Substitutions in a nanobody modelled against an HTH luxR-type protein

The target is an HTH luxR-type domain-containing protein from Actinomycetes.

Target sequence, possibly a single domain of the protein: MRIGRPVTSTLTPRELEVAELIAEGLSNPQIAVRLLIAKRTVDAHVRNILAKGGLASRTQVAAWFAERTQWADA

Starting nanobody, numbered sequentially rather than by an antibody scheme: QVQLQESGGGLVQAGDSLRLSCAASGRTSSVYGYGWFRQAPGKEREFVAGILRVSGSTHYADFVKGRFTISRDNVKNTVYLQMNSLKPEDTAVYYCAALSPGPGGSFNGPAIYWGQGTQVTVSS

The predicted pose of the binder on its target:
């Protein structure tokens, strides 16, 4: 057994908004305009999303979000 | 946790329109999106329409394309289903649903929260 498990990763509400807009194909400057925040703040959110999810790219963020939001047969 | 309450169901005639509402409360800022499902007696619950919370992008089941429109008002935390050109086959209990992160975090499976349902009955 490993000593000290990491805390379960949870995206903040702002990070979830950024992840959705990445999945919609917006660039970081476009996301910054849409959310009325600085581009460097969006850059930080993207880095945090990648780190928390163990993801390597914006494409992987988009794929992850699309999987999460597909309405499977209920 | 997200709580959902549907309203606006009723008895209408074929060809009529009806607008359903779904009031959301609780942790709505964490919701990925909302959807409408329906269940007729003796049938499985089926997807009708979905909408993403932030972008407003929509998706519809093939059987309702062109007749129903999902929308949302993020200030009121309310989701709508505008149903036009209703047919007797649309008779069902309509449920609002919300997708959100589950208790294991955002990268585990999502949680789905359901409303209590509102009856729509379409007579010929």
């Amino acid at each position: 057994m490993r000593i000290g498990r990491p805390v379960t990763s949870t995206l903040t509400p702002r990070e979830l908004e950024v992840a959705e807009l990445i999945a919609e194909g917006l660039s970081n400057p476009q996301i910054a305009v849409r959310l009325l925040i600085a581009k460097r703040t969006v850059d930080a959110h993207v880095r945090n999303i990648l780190a928390k999810g163990g993801l390597a790219s914006r494409t992987q963020v988009a794929a992850w979000f699309a999987e999460r939001t597909q309405w499977a047969d209920a | 946790q997200v709580q959902l309450q549907e309203s606006g169901g009723g008895l209408v005639q074929a060809g009529d329109s009806l607008r359903l509402s779904c009031a959301a409360s609780g942790r709505t800022s964490s919701v990925y999106g909302y959807g409408w499902f329906r269940q007729a007696p003796g049938k499985e619950r089926e997807f009708v329409a979905g909408i993403l919370r932030v972008s407003g992008s929509t998706h519809y089941a093939d059987f309702v394309k062109g007749r129903f429109t999902i929308s949302r008002d993020n200030v009121k935390n309310t989701v709508y289903l505008q149903m036009n050109s209703l047919k007797p086959e649309d008779t069902a209990v309509y449920y609002c649903a919300a997708l959100s992160p589950g208790p294991g975090g955002s990268f585990n499976g999502p949680a789905i929260y359901w409303g209590q349902g509102t009856q729509v009955t379409v007579s010929s």

No binding was measured; every structure and outcome described here is a computed prediction.

1. The first variant pairs G35→D in the binder's CDR1 with L52→F in CDR2. G35 only grazes target W71, while L52 lies against target E20, F65 and T69. This form of the binder is predicted to grip the target far less tightly than the starting design, which remains the incumbent, or best design so far. No reliable complex emerges. A charge beside the tryptophan or a ring crowding the leucine's site could each be responsible.

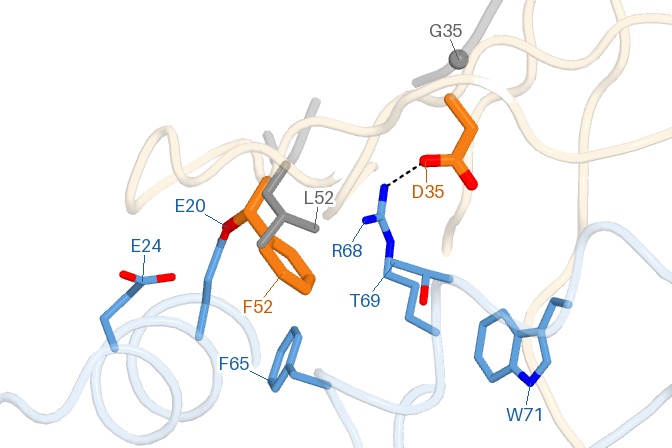
L52→F and G35→D with target E20, F65, T69 and W71, with old side chains in gray, new ones in orange and target residues in blue. In every panel, a dashed line is a polar contact in that particular model; the text follows the consensus of the predictions, so the two can differ.

2. F107→D alters a CDR3 residue that packs against target L11, K52, G53 and W64 and hydrogen-bonds through its backbone to target R68. Scoring places the variant far below the incumbent in predicted binding, and it finds no dependable docked position. Although the target's lysine and arginine might seem to invite an acid, the site is probably too hydrophobic for a small, charged side chain.

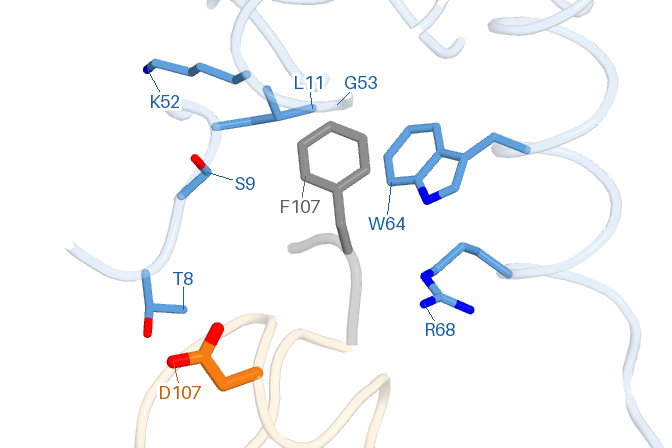
F107→D laid onto the earlier design's pose, with target L11, K52, G53, W64 and R68.

3. P101→Y replaces a CDR3 proline that just brushes target L16. The substitution is predicted to weaken the interaction greatly, and the model cannot place the binder with confidence. The proline may matter more for shaping the loop than for its contact, or there may be no room for tyrosine.

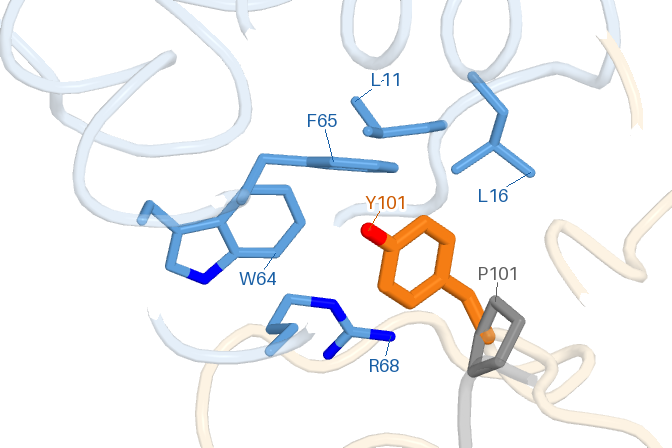
P101→Y with target L11, L16, W64, F65 and R68.

4. F107→L exchanges the binder's ring against target L11, K52, G53 and W64 for a smaller aliphatic group. Placed in the incumbent, it shifts predicted binding unfavorably. Leucine keeps the K52 contact and the backbone bond to R68 but loses the other three partners. It now touches target S9 and, like binder G104, forms a backbone hydrogen bond with it, while binder S106 leaves target T10. Hydrophobic character seems to preserve the complex where aspartate could not, but leucine apparently underfills the site.

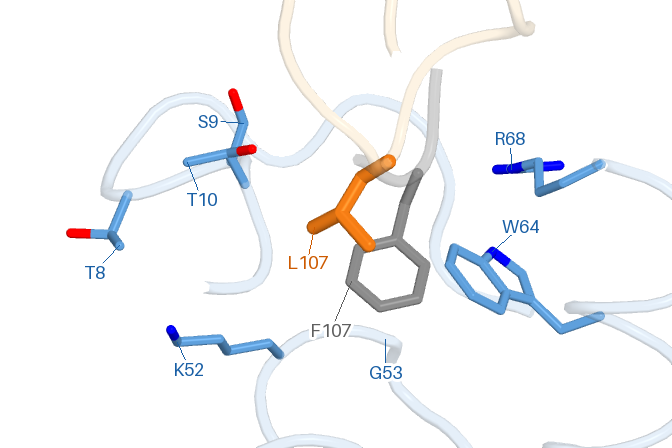
F107→L with target S9, K52, G53, W64 and R68.

5. S29→N and S30→N change adjacent CDR1 serines that lightly touch target P13 and L16, respectively. The double-asparagine form is predicted to grip the target more tightly and becomes the incumbent. N29 packs against P13, while N30 remains marginal at L16. Elsewhere, binder P101 settles against L16 and the backbone of binder V54 gains a hydrogen bond to target R34. Asparagine's longer reach may help close this edge of the interface, although neither substitution can be credited alone.

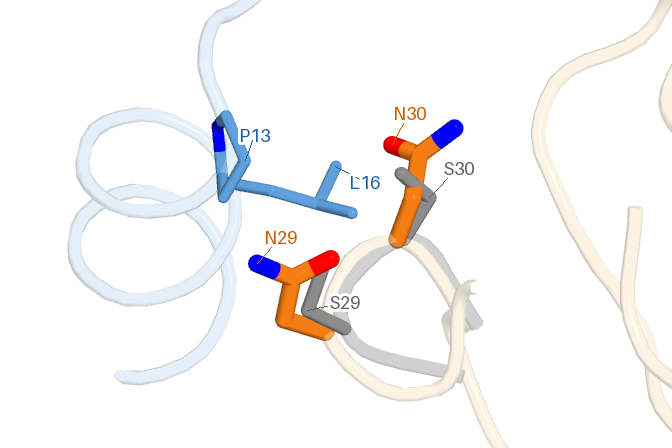
S29→N and S30→N with target P13 and L16.

6. G102→S adds a side chain at a CDR3 position with no persistent target contact. Scoring places its predicted binding above the incumbent's, and it is carried forward. The serine makes no lasting contact either, and two backbone hydrogen bonds disappear, from binder V54 to target R34 and from binder S106 to target R68. The contacts do not explain the gain, though replacing glycine could restrain the loop.

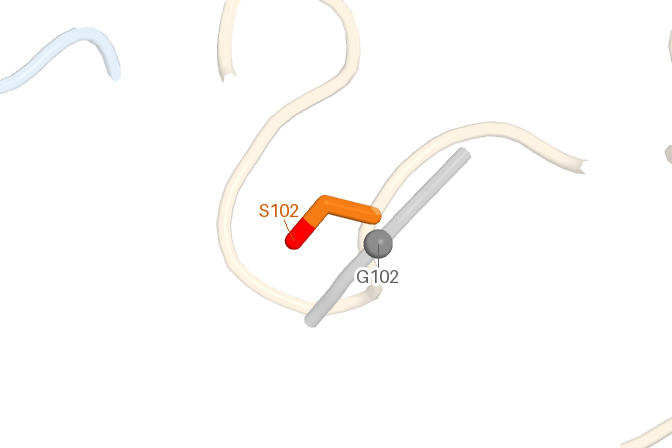
G102→S, with no target residue near enough to be drawn.

7. L52→N is combined with G109→S. The binder's leucine rests on target E20, F65 and T69, and the CDR3 glycine skims target R68. Together they are predicted to weaken the interaction severely, leaving no credible bound arrangement. A polar amide is plausibly a poor partner for F65, but the serine could also disturb CDR3.

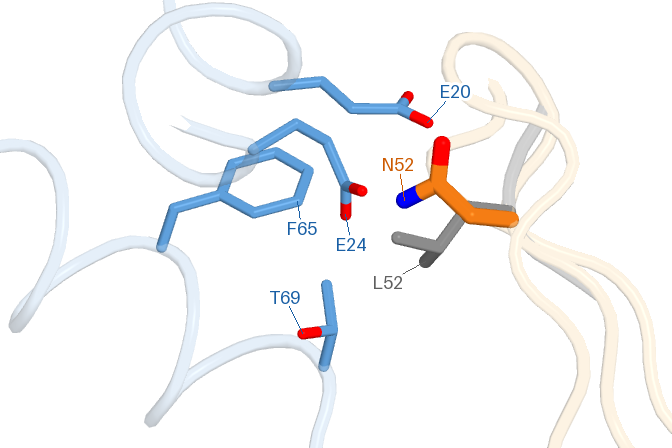
L52→N laid onto the earlier design's pose, with target E20, E24, F65 and T69.

8. S106→W enlarges a CDR3 serine that pairs backbone to backbone with target S9, packs against T10 and L11, and hydrogen-bonds to the L11 backbone. In the incumbent, the substitution shifts predicted binding sharply for the worse. Tryptophan reaches target L11, L16, W64, F65 and R68, with a backbone bond to R68, but both of the serine's hydrogen bonds are lost. Despite gains at binder Y32 and S55, binder N29, F107 and N108 lose contacts with target P13, L11 and R68, respectively. The added hydrophobic surface seems unable to replace a precise polar fit.

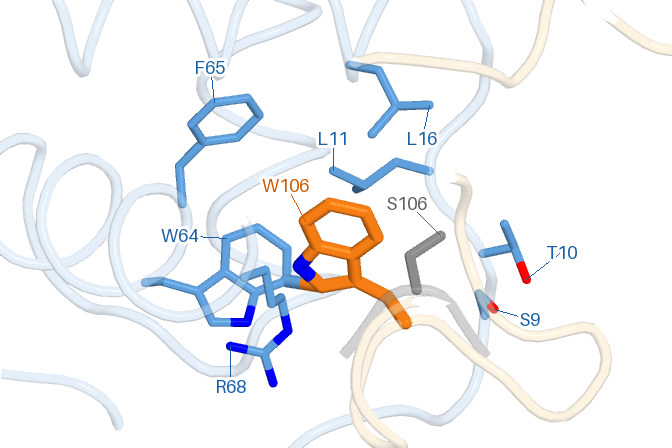
S106→W with target S9, T10, L11, L16, W64, F65 and R68.

9. Y32→W in CDR1 accompanies L99→T in CDR3. In the incumbent, Y32 contacts target L16, W64, F65, R68 and T69, and L99 contacts target T69 and W71. This form is expected to hold the target much less tightly. W32 retains all the tyrosine's partners, but T99 reaches only W71, and binder N29 loses target P13. Threonine may be too short, or the larger ring may displace CDR1; the variant cannot separate these explanations.

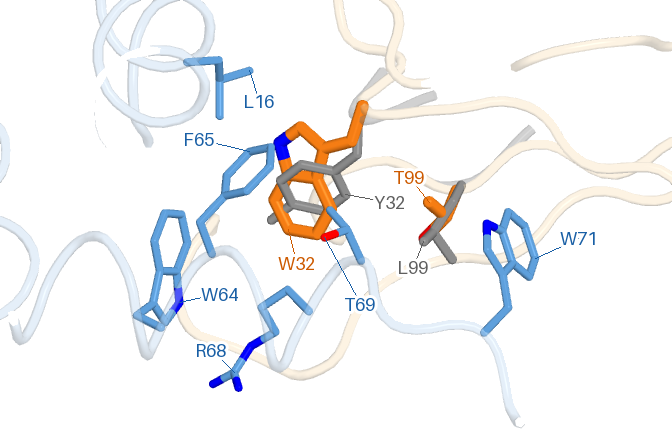
Y32→W and L99→T with target L16, W64, F65, R68, T69 and W71.

10. P110→F replaces a CDR3 proline that lies against target R68. Scoring puts the variant's predicted binding well below the incumbent's, with no trustworthy pose. An aromatic ring can stack on arginine, but here the extra bulk or the loss of proline's backbone constraint probably outweighs that possibility.

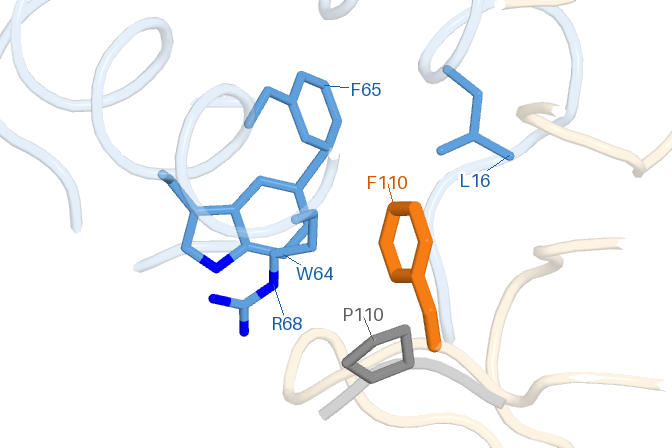
P110→F with target L16, W64, F65 and R68.

11. Y32→H puts a smaller, more polar ring where the binder meets target L16, W64, F65, R68 and T69. The predicted effect is a weaker interaction. Histidine keeps the last three partners but no longer reaches L16 or W64. The backbone bond to R68 passes from binder F107 to S106, and binder V54 regains its bond to target R34. Tyrosine's span across the hydrophobic patch appears to matter more than this rearrangement.

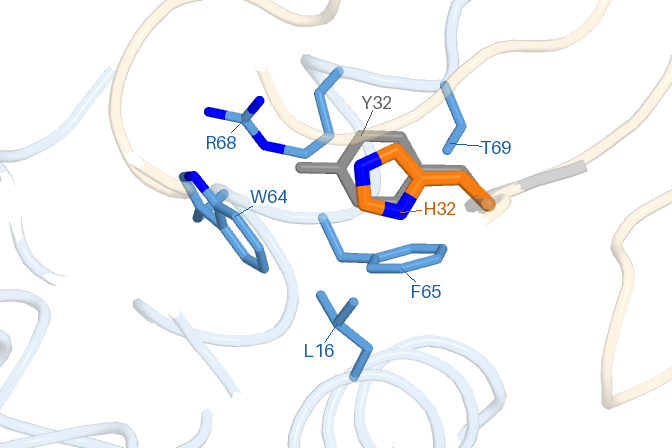
Y32→H with target L16, W64, F65, R68 and T69.

12. G33→N and G109→S replace binder glycines that make glancing contact with target W71 and R68, respectively. Introduced into the incumbent, they move predicted binding in the unfavorable direction. N33 packs on W71 and hydrogen-bonds to the backbone of target T69, while S109 has no stable contact. Binder S106, however, loses its hydrogen bonds to target S9 and L11 and its packing on T10. As in variant 8, new contacts seem not to compensate for loosening this anchor, though either substitution could be the cause.

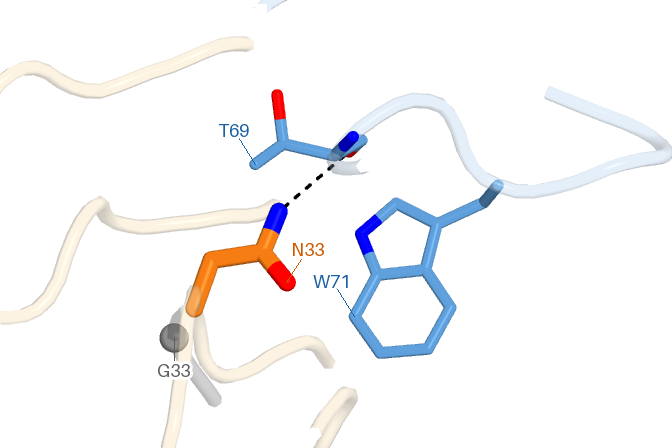
G33→N with target T69 and W71.

13. R53→Y in CDR2 is paired with F107→W. Binder R53 forms a salt bridge with target E17, and F107 now contacts target V7 as well as L11, K52, G53 and W64. The resulting binder is predicted to grip far less tightly and has no convincing docked position. Tyrosine cannot maintain the charge pair, and tryptophan may overfill the phenylalanine's site, but their separate costs are unknown.

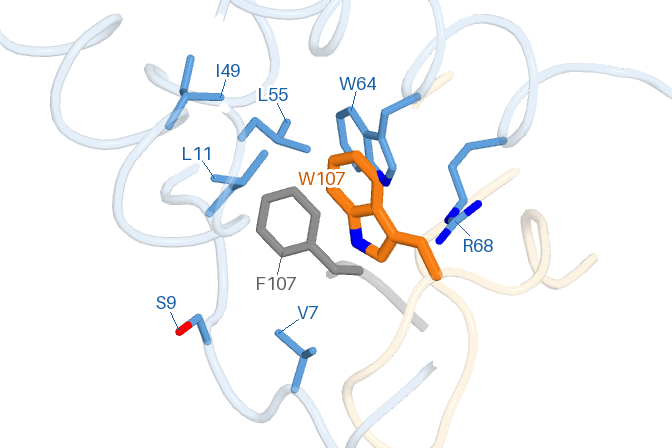
F107→W laid onto the earlier design's pose, with target V7, L11, I49, L55 and W64.

14. N29→S and N30→S restore the original CDR1 serines while retaining S102. Binder N29 packs against target P13, and N30 is at the fringe of target L16. Scoring ranks the variant below the incumbent in predicted binding. S29 now only grazes P13, and S30 brushes P13 and L16, although binder S55 gains packing on target E20. The result agrees with variant 5 and suggests that the asparagine pair helps with either glycine or serine at binder position 102.

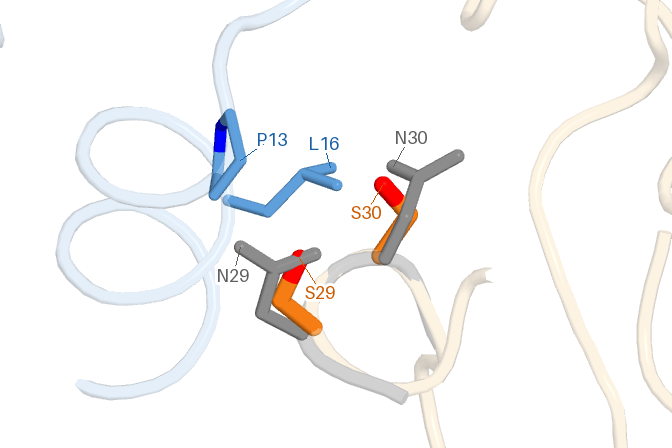
N29→S and N30→S with target P13 and L16.

15. N29→T and L52→Y change the binder residues that rest on target P13 and on target E20, F65 and T69, respectively. The pair is predicted to weaken the interaction substantially. Threonine scarcely reaches P13. Tyrosine keeps the leucine's partners and adds a hydrogen bond to T69, and binder V54 bonds to target R34 again. These contacts hardly account for so large a loss. Every replacement of L52 has fared badly, suggesting a close fit, but each came with another substitution.

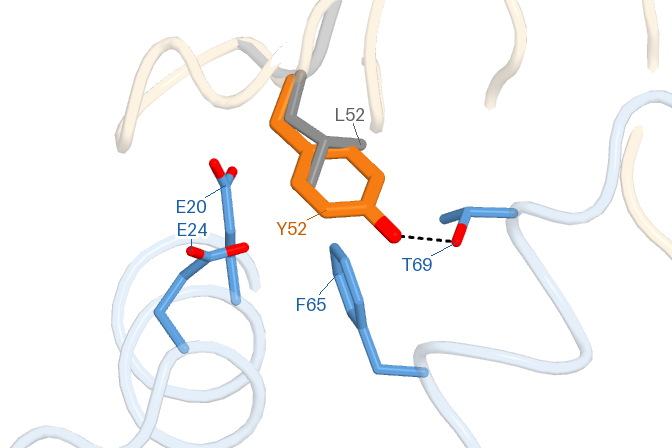
L52→Y with target E20, E24, F65 and T69.

16. L99→Y places an aromatic ring at the CDR3 position that contacts target T69 and W71. Added to the incumbent, it shifts predicted binding favorably and is retained. Tyrosine keeps both partners. Binder H59 takes over from F37 against W71, and binder V54 regains the bond to target R34, while binder Y32 loses T69 and F107 loses its backbone bond to target R68. A broad ring probably complements the tryptophan better, consistent with the poor showing of the variant carrying the shorter threonine.

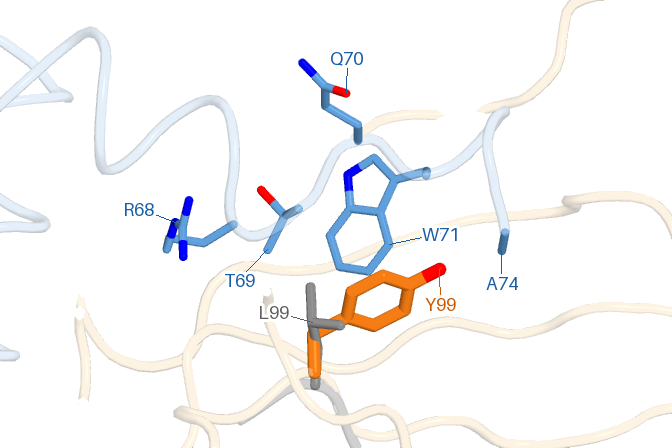
L99→Y with target R68, T69, Q70, W71 and A74.

17. N29→L is combined with P110→K, altering the binder's contacts with target P13 and R68, respectively. This form is predicted to grip the target much less tightly. Leucine still packs on P13, but lysine only skims target E67 and R68. Binder Y32 trades target W64 for T69, and binder S106 loses its backbone pairing with target S9 and its contact with T10. Together with variant 10, this suggests that P110 supports the shape of CDR3, although the leucine may share the blame.

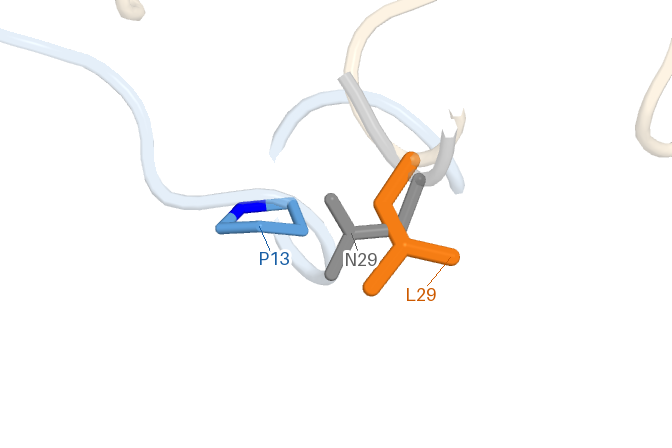
N29→L with target P13.

The best design overall is variant 16, which carries S29→N, S30→N, G102→S and L99→Y. It has a confidently modelled interface and is predicted to bind far better than the starting nanobody.

Final sequence: QVQLQESGGGLVQAGDSLRLSCAASGRTNNVYGYGWFRQAPGKEREFVAGILRVSGSTHYADFVKGRFTISRDNVKNTVYLQMNSLKPEDTAVYYCAAYSPSPGGSFNGPAIYWGQGTQVTVSS

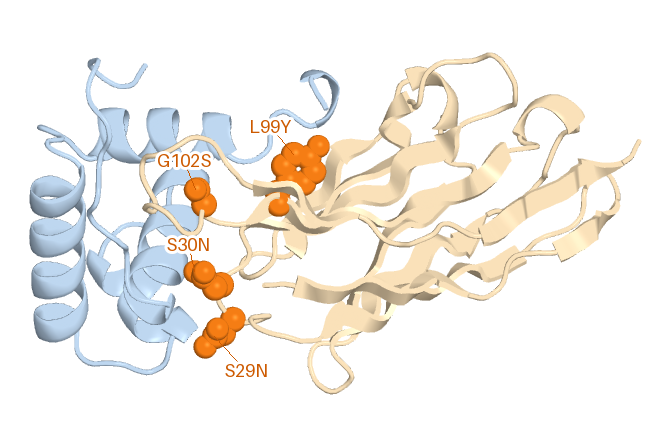
The final complex, with the target in pale blue, the binder in pale orange and the side chains that differ from the start as orange spheres.

Against this target, the predictions favor well-fitted aromatic side chains at three binder positions: phenylalanine at 107 against target L11, K52, G53 and W64, tyrosine at 32 across target L16, W64, F65 and R68, and tyrosine at 99 beside target T69 and W71. They also favor a small hydrogen-bonding serine at binder 106, which anchors CDR3 along target S9 to L11. The prolines at binder 101 and 110 appear worth keeping, as do the asparagine pair at 29 and 30 near target P13 and L16 and the serine at 102, which has no steady contact.

In CDR2, the favored design keeps L52 against target F65, while R53, V54, S55 and S57 meet the acidic face formed by target E17, E20 and E24 with a salt bridge, packing and hydrogen bonds. The evidence here is less direct, since L52 and R53 were never changed alone and the others were not varied. The predictions argue against a charged or smaller residue at binder 107, histidine at 32, bulky rings at 101, 106 or 110, and new contacts gained at the expense of the S106 anchor.